# An antibody Fv against an Actinoplanes anti-sigma regulatory factor

The surface covered by this binder has two parts. One is a helical face that mixes hydrophobic and charged side chains. The other is a neighbouring glycine-rich loop with exposed backbone and a protruding leucine and valine. Both belong to an anti-sigma regulatory factor (Ser/Thr protein kinase) from Actinoplanes, and the sequence may represent one domain of it.

Target: MKPPRSAPPPAHAVELRRWSLTSGDDLHAMRSELTGELSDRRLGDGELGERMTLAATELASNALRHGLPPVQVQLLRTPEDLIIAVSDGDVTGVPQSDGDGGLVAGGRGLLIVGAVADDLCWHADGTVKYVWASFLG

Starting Fv: VH: QVQLLESGAVLARPGTSVKISCKASGFTLTNYAMHWVKQRPGQGLEWIGGNNLDRGTTMYDPKFQGRVTITADTSTSTVFMELSSLRSEDTAVYYCARQGLLNMDYWGQGTLVTVSS VL: DIQMTQSPSSLSASVGDRVTITCKASQDVLFYLSWYQQKPEKAPKSLIYYVDFLADGVPSRFSGSGSGTDYTLTISSLQPEDFATYYCLQSGTPPWTFGGGTKVEIK

Computed backbone of the complex, before any changes:
């Protein structure tokens, strides 16, 4: 499997919400709160809200298992799209998926996100690595 | 239209083998993992195993260790499950199912296997 | 293996009732929890996956909730066609394991 393409998150994106995660309990809370945030902004209807919730959950779970805490999850917006960006302190690795393409659930992260997002990218600066997914609105 | 059509009911003796087929139509077999699920009469569902043809991977529940083999023939769009060394507790309906994103989204009609002495 | 304890094993309810079925996992299944409906002599049908995503064609009276080890299927207003057995499934850790099922009967 190929890694996501390399690109920074759009500099003009506006942050709508942020979560800081250190544990699985934080992951469960973030998922519930994101669903509410999308609903409150009238983005949580139908397929788009499900795709974004799935992407955020899989990216955050992957970062908690394989990255360096703390993990940050951001909901971002541009005029063209919505973005889920997940960051952690492990700036040394290119994001990889270890999934088997559908048989073993826990390892499917980036494959699943690539299937539901319009674009999937990564970027590392000197202190932070982002993996981010965009959804055309 | 997605369909999974399983082979007909089988009456078998203990110690023998059975091979069940599951013919897929309406989708490309190699794009989806395929699963087999057992249901004894009046009982619940039990996952047997699954196969991802694109990756060449197969996984089985250890409870069926050494007795089950899942294979496929892409030229006929058919998945097979062979169960050997049959026992009376293998009397059950056997379903094939397609893996969607995170669910088994389409199922065959089930194949009744009866094992009797 | 992850044990999936489903309760109740059966229930009787009237059309229009709110029905709640629970499923408890022996360890965290990380949202890889789905629900299936099975009518007599029929194959199971996918209802809900990833805790609370409705499968295609499933009416909105069906909903899922939960996290960690505790999960719930809710039917907000039971209809005659909902008379069936319901199973949860964890697909987070192989082997994949079903709950024991909940048979919903109409009074």
């Amino acid at each position: 499997m190929k890694p996501p393409r390399s690109a920074p998150p759009p500099a003009h994106a506006v942050e709508l919400r942020r979560w800081s995660l250190t544990s699985g309990d934080d992951l469960h809370a973030m998922r519930s709160e994101l669903t509410g945030e999308l609903s409150d902004r009238r983005l949580g209807d139908g397929e788009l809200g499900e795709r974004m919730t799935l992407a955020a959950t899989e990216l955050a779970s992957n970062a908690l298992r394989h990255g360096l805490p703390p993990v940050q999850v951001q909901l971002l917006r541009t005029p063209e799209d919505l973005i889920i960006a997940v960051s952690d302190g492990d700036v040394t690795g290119v994001p990889q998926s270890d999934g088997d393409g559908g048989l073993v659930a826990g390892g499917r992260g980036l494959l699943i996100v690539g299937a539901v997002a319009d674009d999937l990218c990564w970027h590392a600066d000197g202190t932070v690595k982002y993996v981010w997914a965009s959804f055309l609105g | 239209q997605v369909q999974l059509l399983e082979s007909g009911a089988v009456l078998a003796r203990p110690g023998t083998s059975v091979k069940i087929s599951c013919k897929a139509s309406g989708f490309t077999l190699t794009n989806y993992a395929m699963h087999w699920v057992k249901q004894r009469p009046g009982q619940g569902l039990e996952w047997i195993g699954g196969n991802n043809l694109d990756r060449g991977t197969t996984m089985y529940d250890p409870k069926f260790q050494g007795r089950v083999t899942i294979t496929a023939d892409t030229s006929t769009s058919t998945v097979f499950m062979e169960l050997s060394s049959l026992r009376s507790e293998d009397t059950a309906v056997y379903y094939c199912a397609r893996q969607g994103l995170l669910n088994m989204d389409y199922w065959g009609q089930g194949t009744l296997v009866t094992v009797s002495s | 293996d992850i044990q999936m304890t489903q309760s109740p094993s059966s229930l009787s309810a009237s059309v229009g009732d709110r029905v709640t079925i629970t499923c408890k996992a022996s360890q965290d299944v990380l949202f890889y929890l789905s629900w299936y409906q099975q009518k007599p002599e029929k194959a199971p049908k996918s209802l809900i996956y990833y805790v609370d995503f409705l499968a295609d064609g499933v009416p909105s009276r069906f909903s899922g909730s939960g996290s960690g080890t505790d999960y719930t299927l809710t039917i907000s207003s039971l209809q005659p066609e909902d008379f069936a057995t319901y199973y949860c499934l964890q697909s987070g850790t192989p082997p994949w394991t079903f709950g024991g099922g909940t048979k919903v009967e109409i009074k």

All structures and binding outcomes here come from computation, and none has been measured. Binder residues are labelled HC (heavy chain) or LC (light chain) and numbered sequentially along each chain; unlabelled residues belong to the target. Each round is compared with the parent sequence, the best design up to that point.

## Round 1: HC G50N + HC L102F + LC F31L

HC Gly50 grazes Leu103, and HC Leu102 grazes Leu54 and Ile112. LC Phe31, in CDR-L1, rests against Leu27, His28, Arg31 and Thr57.

The variant underperforms badly in silico, so the parent sequence stays. No reliable pose emerges. Losing the LC ring or crowding the HC positions could be responsible, but the replacements cannot be separated.

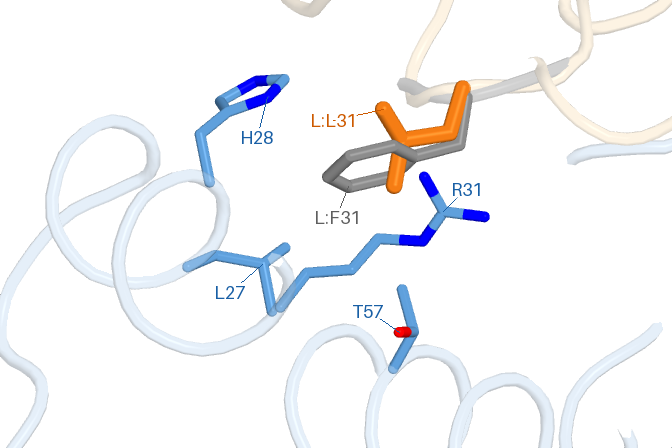
LC F31L is overlaid on the earlier pose near Leu27, His28, Arg31 and Thr57, with the old side chain gray, the new one orange and target residues blue. Only one of the repeated predictions is pictured each time, with dashes for its possible hydrogen bonds; only those that persist from model to model count as bonds in the text.

## Round 2: HC R55Y + LC Y50N

HC Arg55, in CDR-H2, hydrogen-bonds to the Gly99 backbone and lies against Gly101. LC Tyr50, in CDR-L2, covers Arg31, Leu54 and Thr57, hydrogen-bonds to Glu58 and makes a backbone hydrogen bond with Arg31.

Predicted binding is much weaker, and the pair is dropped. The complex is too uncertain to read, although asparagine seems too short to cover everything that LC Tyr50 reaches.

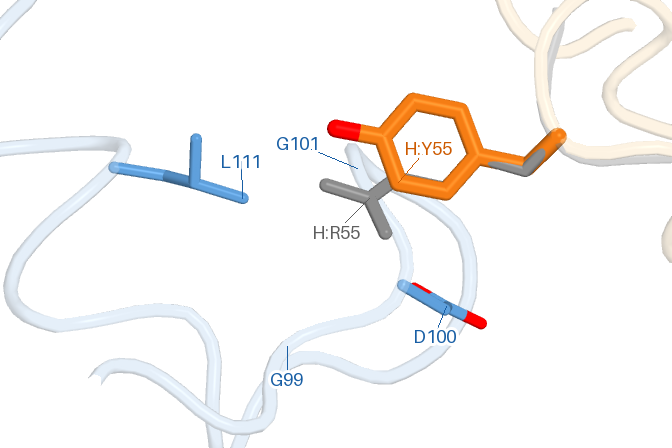
HC R55Y is overlaid on the earlier pose beside Gly99, Asp100, Gly101 and Leu111.

## Round 3: HC R55Y + LC S91D + LC G92N

HC Arg55 again starts against Gly99 and Gly101. In CDR-L3, LC Ser91 just reaches Arg108, and LC Gly92 just reaches Ala105.

This variant comes out ahead in the prediction and becomes the parent sequence. HC Tyr55 brushes Leu111, LC Asp91 makes a backbone hydrogen bond with Arg108, and LC Asn92 lightly touches the same arginine. An acid beside Arg108 plausibly helps, though the credit belongs to the group. HC R55Y is evidently tolerable, which shifts suspicion for round 2 toward LC Y50N.

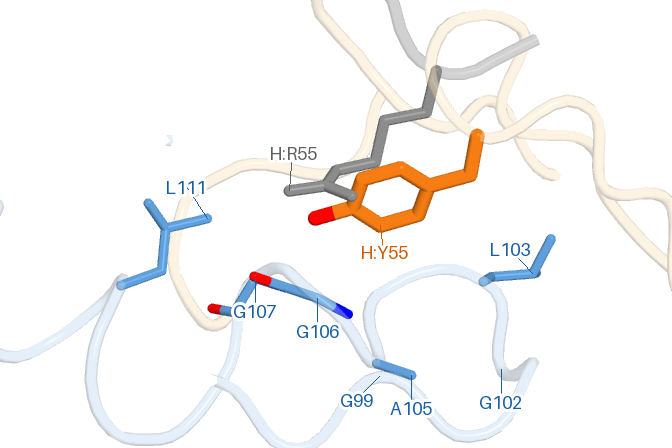
HC R55Y is shown with Leu111 and loop residues including Gly99, Gly102 and Leu103.

## Round 4: HC G50L + HC N51R + HC Y55W

All three positions lie in CDR-H2. HC Gly50 and HC Asn51 skim Leu103, while HC Tyr55 skims Leu111.

The design falls far behind in the prediction and is set aside, with no dependable pose. Every replacement adds bulk, so crowding within CDR-H2 is one possible cause.

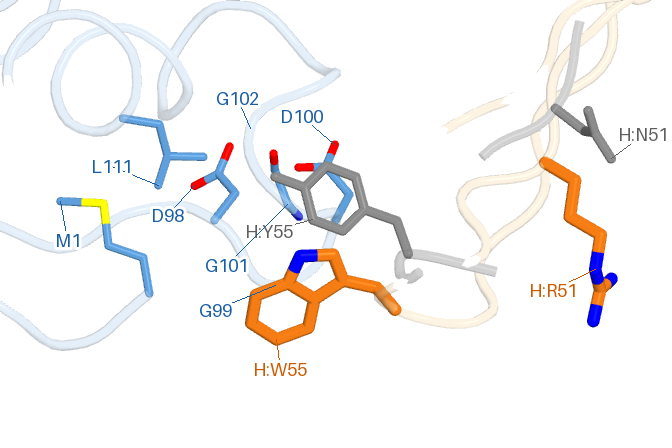
HC Y55W and HC N51R appear with Met1, Leu111 and the loop from Asp98 to Gly102.

## Round 5: HC Y55Q + LC D28T + LC Y50N

HC Tyr55 has only its light contact with Leu111. LC Asp28 hydrogen-bonds to His28, and LC Tyr50 spans Arg31, Leu54, Thr57 and Glu58.

Computed binding is far weaker, and nothing is kept. HC Gln55 settles against Gly101, while LC Thr28 has no stable partner. LC Asn50 hydrogen-bonds to Arg31 and touches Leu54 but misses Thr57 and Glu58. The reduced hold on the helices probably contributes.

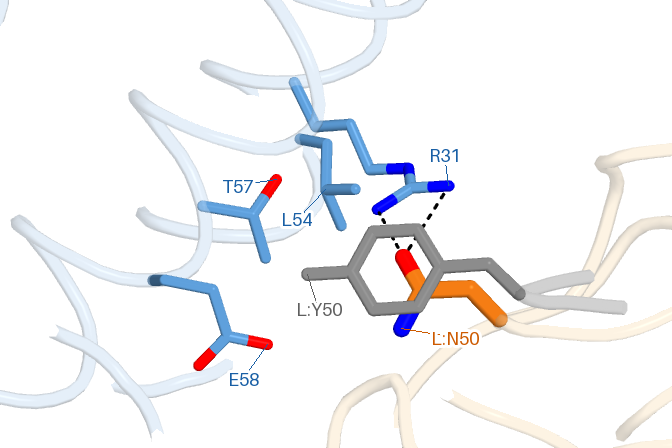
LC Y50N is drawn with Arg31, Leu54, Thr57 and Glu58.

## Round 6: HC L101P + LC F31Y

HC Leu101, in CDR-H3, leans on Ile112. LC Phe31 occupies the patch formed by Leu27, His28, Arg31 and Thr57.

The pair underperforms by a wide margin in silico and is discarded. The binder cannot be placed with confidence. Proline shortens the side chain and restricts the backbone, which may disturb CDR-H3, but this round does not isolate it.

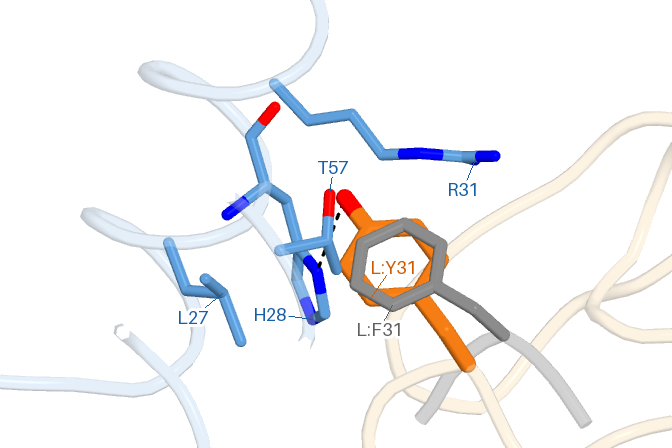
LC F31Y is shown among Leu27, His28, Arg31 and Thr57.

## Round 7: HC N52D + LC P94T

HC Asn52, in CDR-H2, makes only glancing contact with Leu103. LC Pro94, in CDR-L3, has no consistent target partner.

Predicted binding is stronger, and both replacements enter the parent sequence. HC Asp52 hydrogen-bonds to the Leu103 backbone and sits against Val104, which LC Thr94 also brushes. HC Tyr55 gains contact with Gly102, and Leu103 trades HC Met59 and LC Trp96 for HC Gln99. A carboxylate is a good acceptor for an exposed backbone NH, so it may help anchor this loop, although the two replacements are not tested apart.

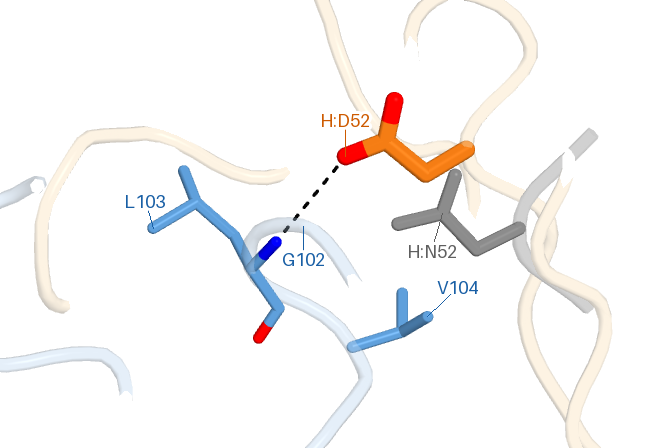
HC N52D is shown beside Gly102, Leu103 and Val104.

## Round 8: HC Y55V + LC W96P

HC Tyr55 now lies along Asp100, Gly101 and Gly102 and hydrogen-bonds to the Met1 backbone. LC Trp96, in CDR-L3, lightly touches Leu103, Val104 and Arg108.

The prediction is about level, so the parent sequence is retained. The pose shifts, HC Val55 loses steady contact, and LC Pro96 meets Val104. A salt bridge between LC Asp91 and Arg108 disappears, as does HC Gln99's contact with Leu103. Meanwhile HC Met59 reaches Leu103, and LC Tyr32 settles on Glu58 and Ala105. Gains and losses may roughly cancel.

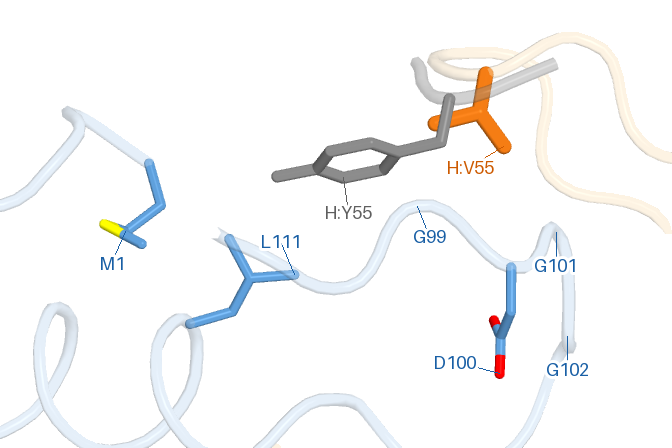
HC Y55V is drawn with Met1, Leu111 and the stretch from Gly99 to Gly102.

## Round 9: HC M59I + LC D91W + LC T94Y

HC Met59 rests on Val104, which LC Thr94 grazes. LC Asp91 holds Arg108 through a salt bridge and a backbone hydrogen bond.

This combination comes out far behind in the prediction and is dropped. HC Ile59 contacts Leu103, and LC Tyr94 lies against Leu103 and Ala105 while hydrogen-bonding to the Leu103 backbone. LC Trp91, however, finds no lasting partner. The added loop contacts apparently do not make up for releasing Arg108.

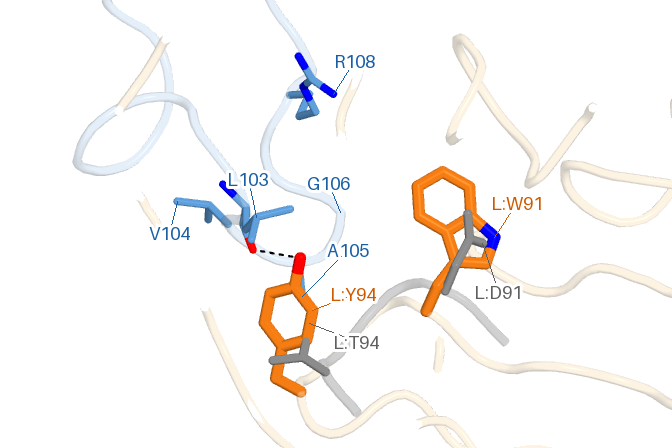
LC T94Y and LC D91W are shown with Leu103, Val104, Ala105, Gly106 and Arg108.

## Round 10: LC F31Y + LC Y49W

LC Phe31 sits against Leu27, His28, Arg31 and Thr57. LC Tyr49, a framework residue just before CDR-L2, makes no persistent target contact.

The variant outperforms the parent sequence in silico and takes its place. LC Tyr31 keeps the ring's contacts with Leu27, Arg31 and Thr57 and adds a hydrogen bond to His28. LC Trp49 reaches Leu54, while HC Leu102 moves from Leu54 to Ile112. LC Leu30 also meets Arg65, and LC Tyr32 settles on Glu58. Both the hydroxyl and the larger indole may improve the fit. The result also points to the proline as the likelier problem in round 6.

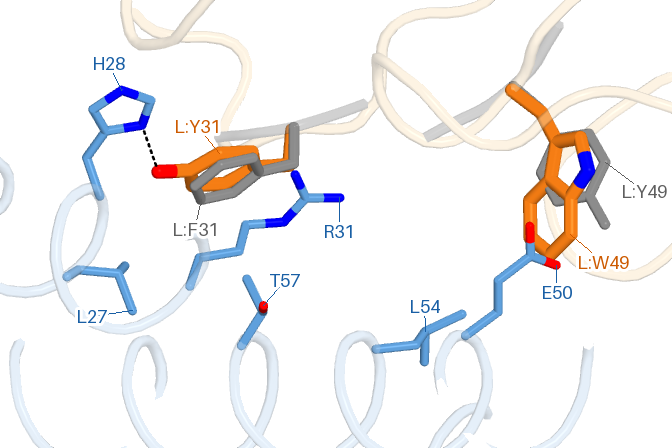
LC F31Y and LC Y49W appear with Leu27, His28, Arg31, Glu50, Leu54 and Thr57.

## Round 11: LC L30E + LC Y50N

LC Leu30 lies against Arg65, and LC Tyr50 bridges Arg31, Leu54, Thr57 and Glu58.

Modelled binding is weaker, leaving the parent sequence unchanged. LC Glu30 forms a salt bridge with Arg65, but LC Asn50 holds only Arg31. HC Leu101 also comes off Ile112, and LC Tyr32 no longer rests on Glu58. The new charge pair seems insufficient to replace the ring's coverage.

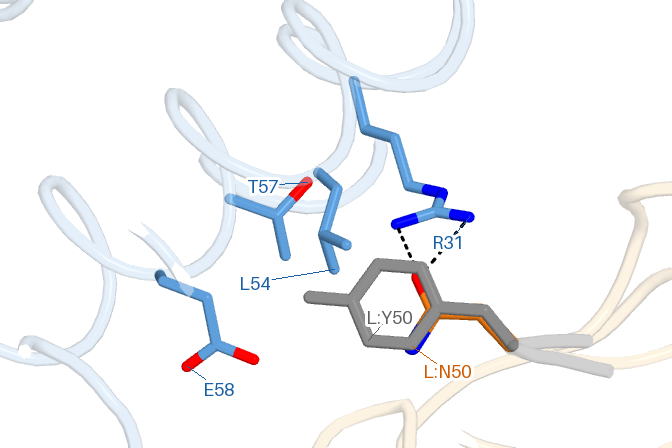
LC Y50N is shown facing Arg31, Leu54, Thr57 and Glu58.

## Round 12: LC Y31F + LC F53W + LC N92D

LC Tyr31 hydrogen-bonds to His28 and covers Leu27, Arg31 and Thr57. LC Phe53 rests on Glu50, Thr53 and Leu54, while LC Asn92 skims Gly106 and Arg108.

The design underperforms in silico and is not kept. LC Phe31 fills the same patch without the hydrogen bond, LC Trp53 finds no new partners, and LC Asp92 forms a salt bridge with Arg65. Across the interface, HC Asp52 releases Leu103 and Val104 as other loop contacts rearrange. The lost hydrogen bonds may outweigh the salt bridge.

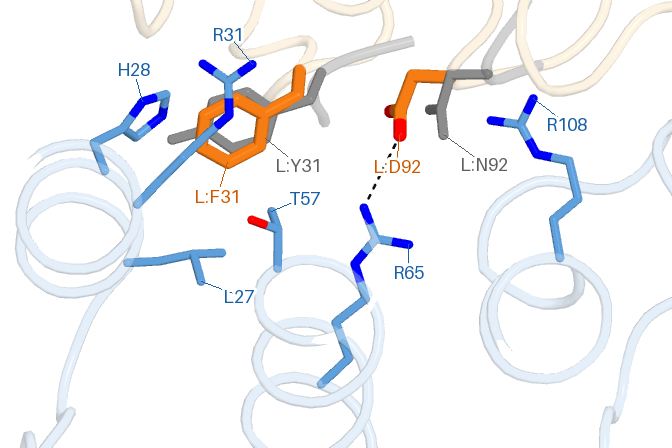
LC Y31F and LC N92D are drawn with Leu27, His28, Arg31, Thr57, Arg65 and Arg108.

## Round 13: HC N31D + LC Y50N + LC V51A

HC Asn31, in CDR-H1, has no regular target contact. LC Tyr50 spans Arg31, Leu54, Thr57 and Glu58, and LC Val51 brushes Arg31.

Predicted binding is much weaker, no trustworthy pose results, and the parent sequence stands. LC Y50N has now accompanied a loss in each background tried, which suggests that the tyrosine matters, even though it is never replaced alone.

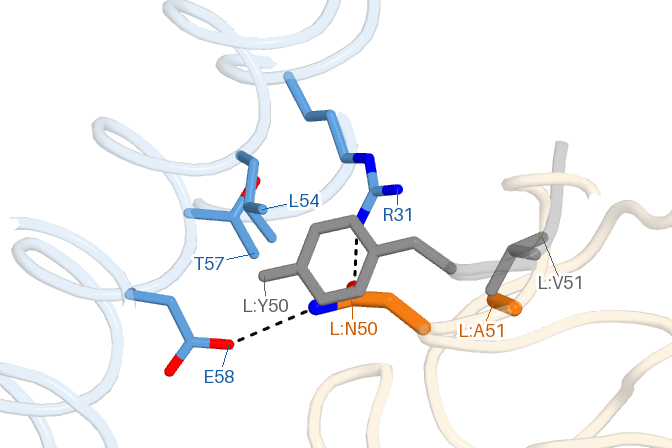
LC Y50N and LC V51A are shown near Arg31, Leu54, Thr57 and Glu58.

## Round 14: HC N51S + HC Y55L + HC L101T

HC Asn51 grazes Val104. HC Tyr55 contacts Met1, Gly101, Gly102 and Leu111, and HC Leu101 leans on Ile112.

The variant comes out far behind in the prediction and is discarded. HC Ser51 still grazes Val104, HC Leu55 only brushes Gly102, and HC Thr101 skims Leu54, Ile112 and Val116. HC Asp52 slips off Val104, and LC Tyr32 loses its packing on Glu58 and Ile112. Since round 8 removes HC Tyr55 without a net cost, weaker hydrophobic contact at Ile112 is the more consistent explanation.

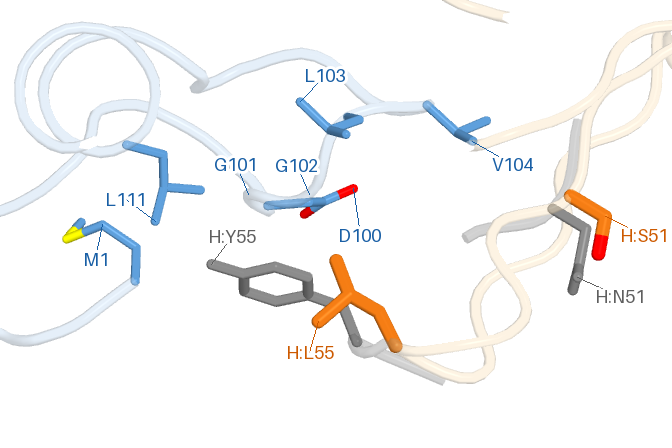
HC Y55L and HC N51S appear with Met1, Leu111 and the loop from Asp100 to Val104.

## Round 15: LC Y31V + LC D52N

LC Tyr31 covers Leu27, Arg31 and Thr57 and hydrogen-bonds to His28. LC Asp52, in CDR-L2, forms a salt bridge with Arg31.

Computed binding is far weaker, so neither replacement is kept. LC Val31 reaches only Thr57, and LC Asn52 retains an uncharged hydrogen bond to Arg31. The pose shifts, and HC Asp52 and HC Thr57 lose contacts with the target loop. Weakening both the ring contact and the charge pairing at Arg31 probably unsettles the wider interface.

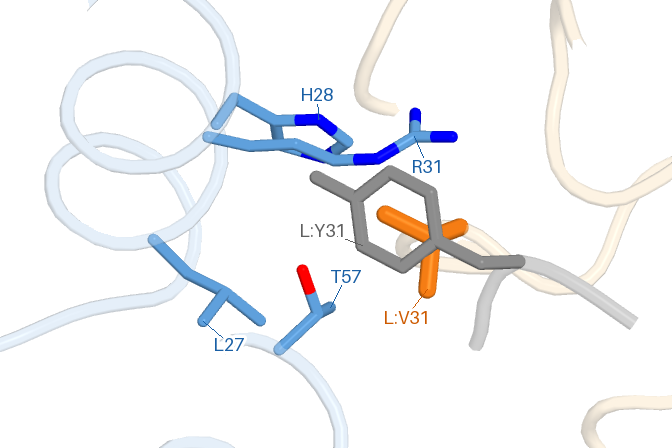
LC Y31V is shown with Leu27, His28, Arg31 and Thr57.

## The resulting design

The best design is the round 10 variant, which carries HC N52D + HC R55Y + LC F31Y + LC Y49W + LC S91D + LC G92N + LC P94T. It far outperforms the starting Fv in silico, and its interface is modelled with confidence.

Final Fv: VH: QVQLLESGAVLARPGTSVKISCKASGFTLTNYAMHWVKQRPGQGLEWIGGNDLDYGTTMYDPKFQGRVTITADTSTSTVFMELSSLRSEDTAVYYCARQGLLNMDYWGQGTLVTVSS VL: DIQMTQSPSSLSASVGDRVTITCKASQDVLYYLSWYQQKPEKAPKSLIWYVDFLADGVPSRFSGSGSGTDYTLTISSLQPEDFATYYCLQDNTTPWTFGGGTKVEIK

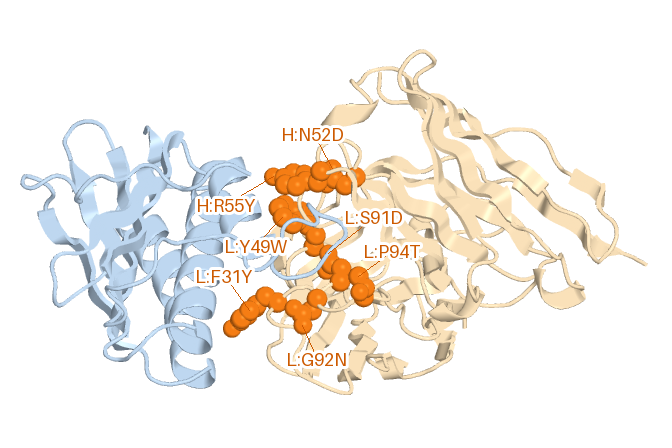
The whole final complex shows the target in pale blue, the binder in pale orange and the side chains that differ from the start as orange spheres.

## What this target wants from a binder

On the helical face, the predictions favor aromatic coverage with well-placed polar groups. LC Tyr50 spans Arg31, Leu54 and Thr57 while bonding to Glu58, and LC Tyr31 covers the adjacent patch while bonding to His28. LC Tyr32, LC Trp49 and LC Phe53 extend this surface, and HC Leu101 and HC Leu102 supply hydrophobic contact with Ile112.

They also favor acids at specific sites: LC Asp52 opposite Arg31, LC Asp91 opposite Arg108, and HC Asp52 at the Leu103 backbone. Around that last anchor, HC His35, HC Thr57, HC Met59 and LC Trp96 surround Val104, while HC position 55 appears more flexible in what it accepts.

Because replacements come in groups, these assignments remain inferences. The predictions argue against small side chains at LC 31 and LC 50, proline or threonine at HC 101, added bulk at HC 50, and removal of the acids facing Arg31 and Arg108. A salt bridge to Arg65 does not rescue a design that gives up these established contacts.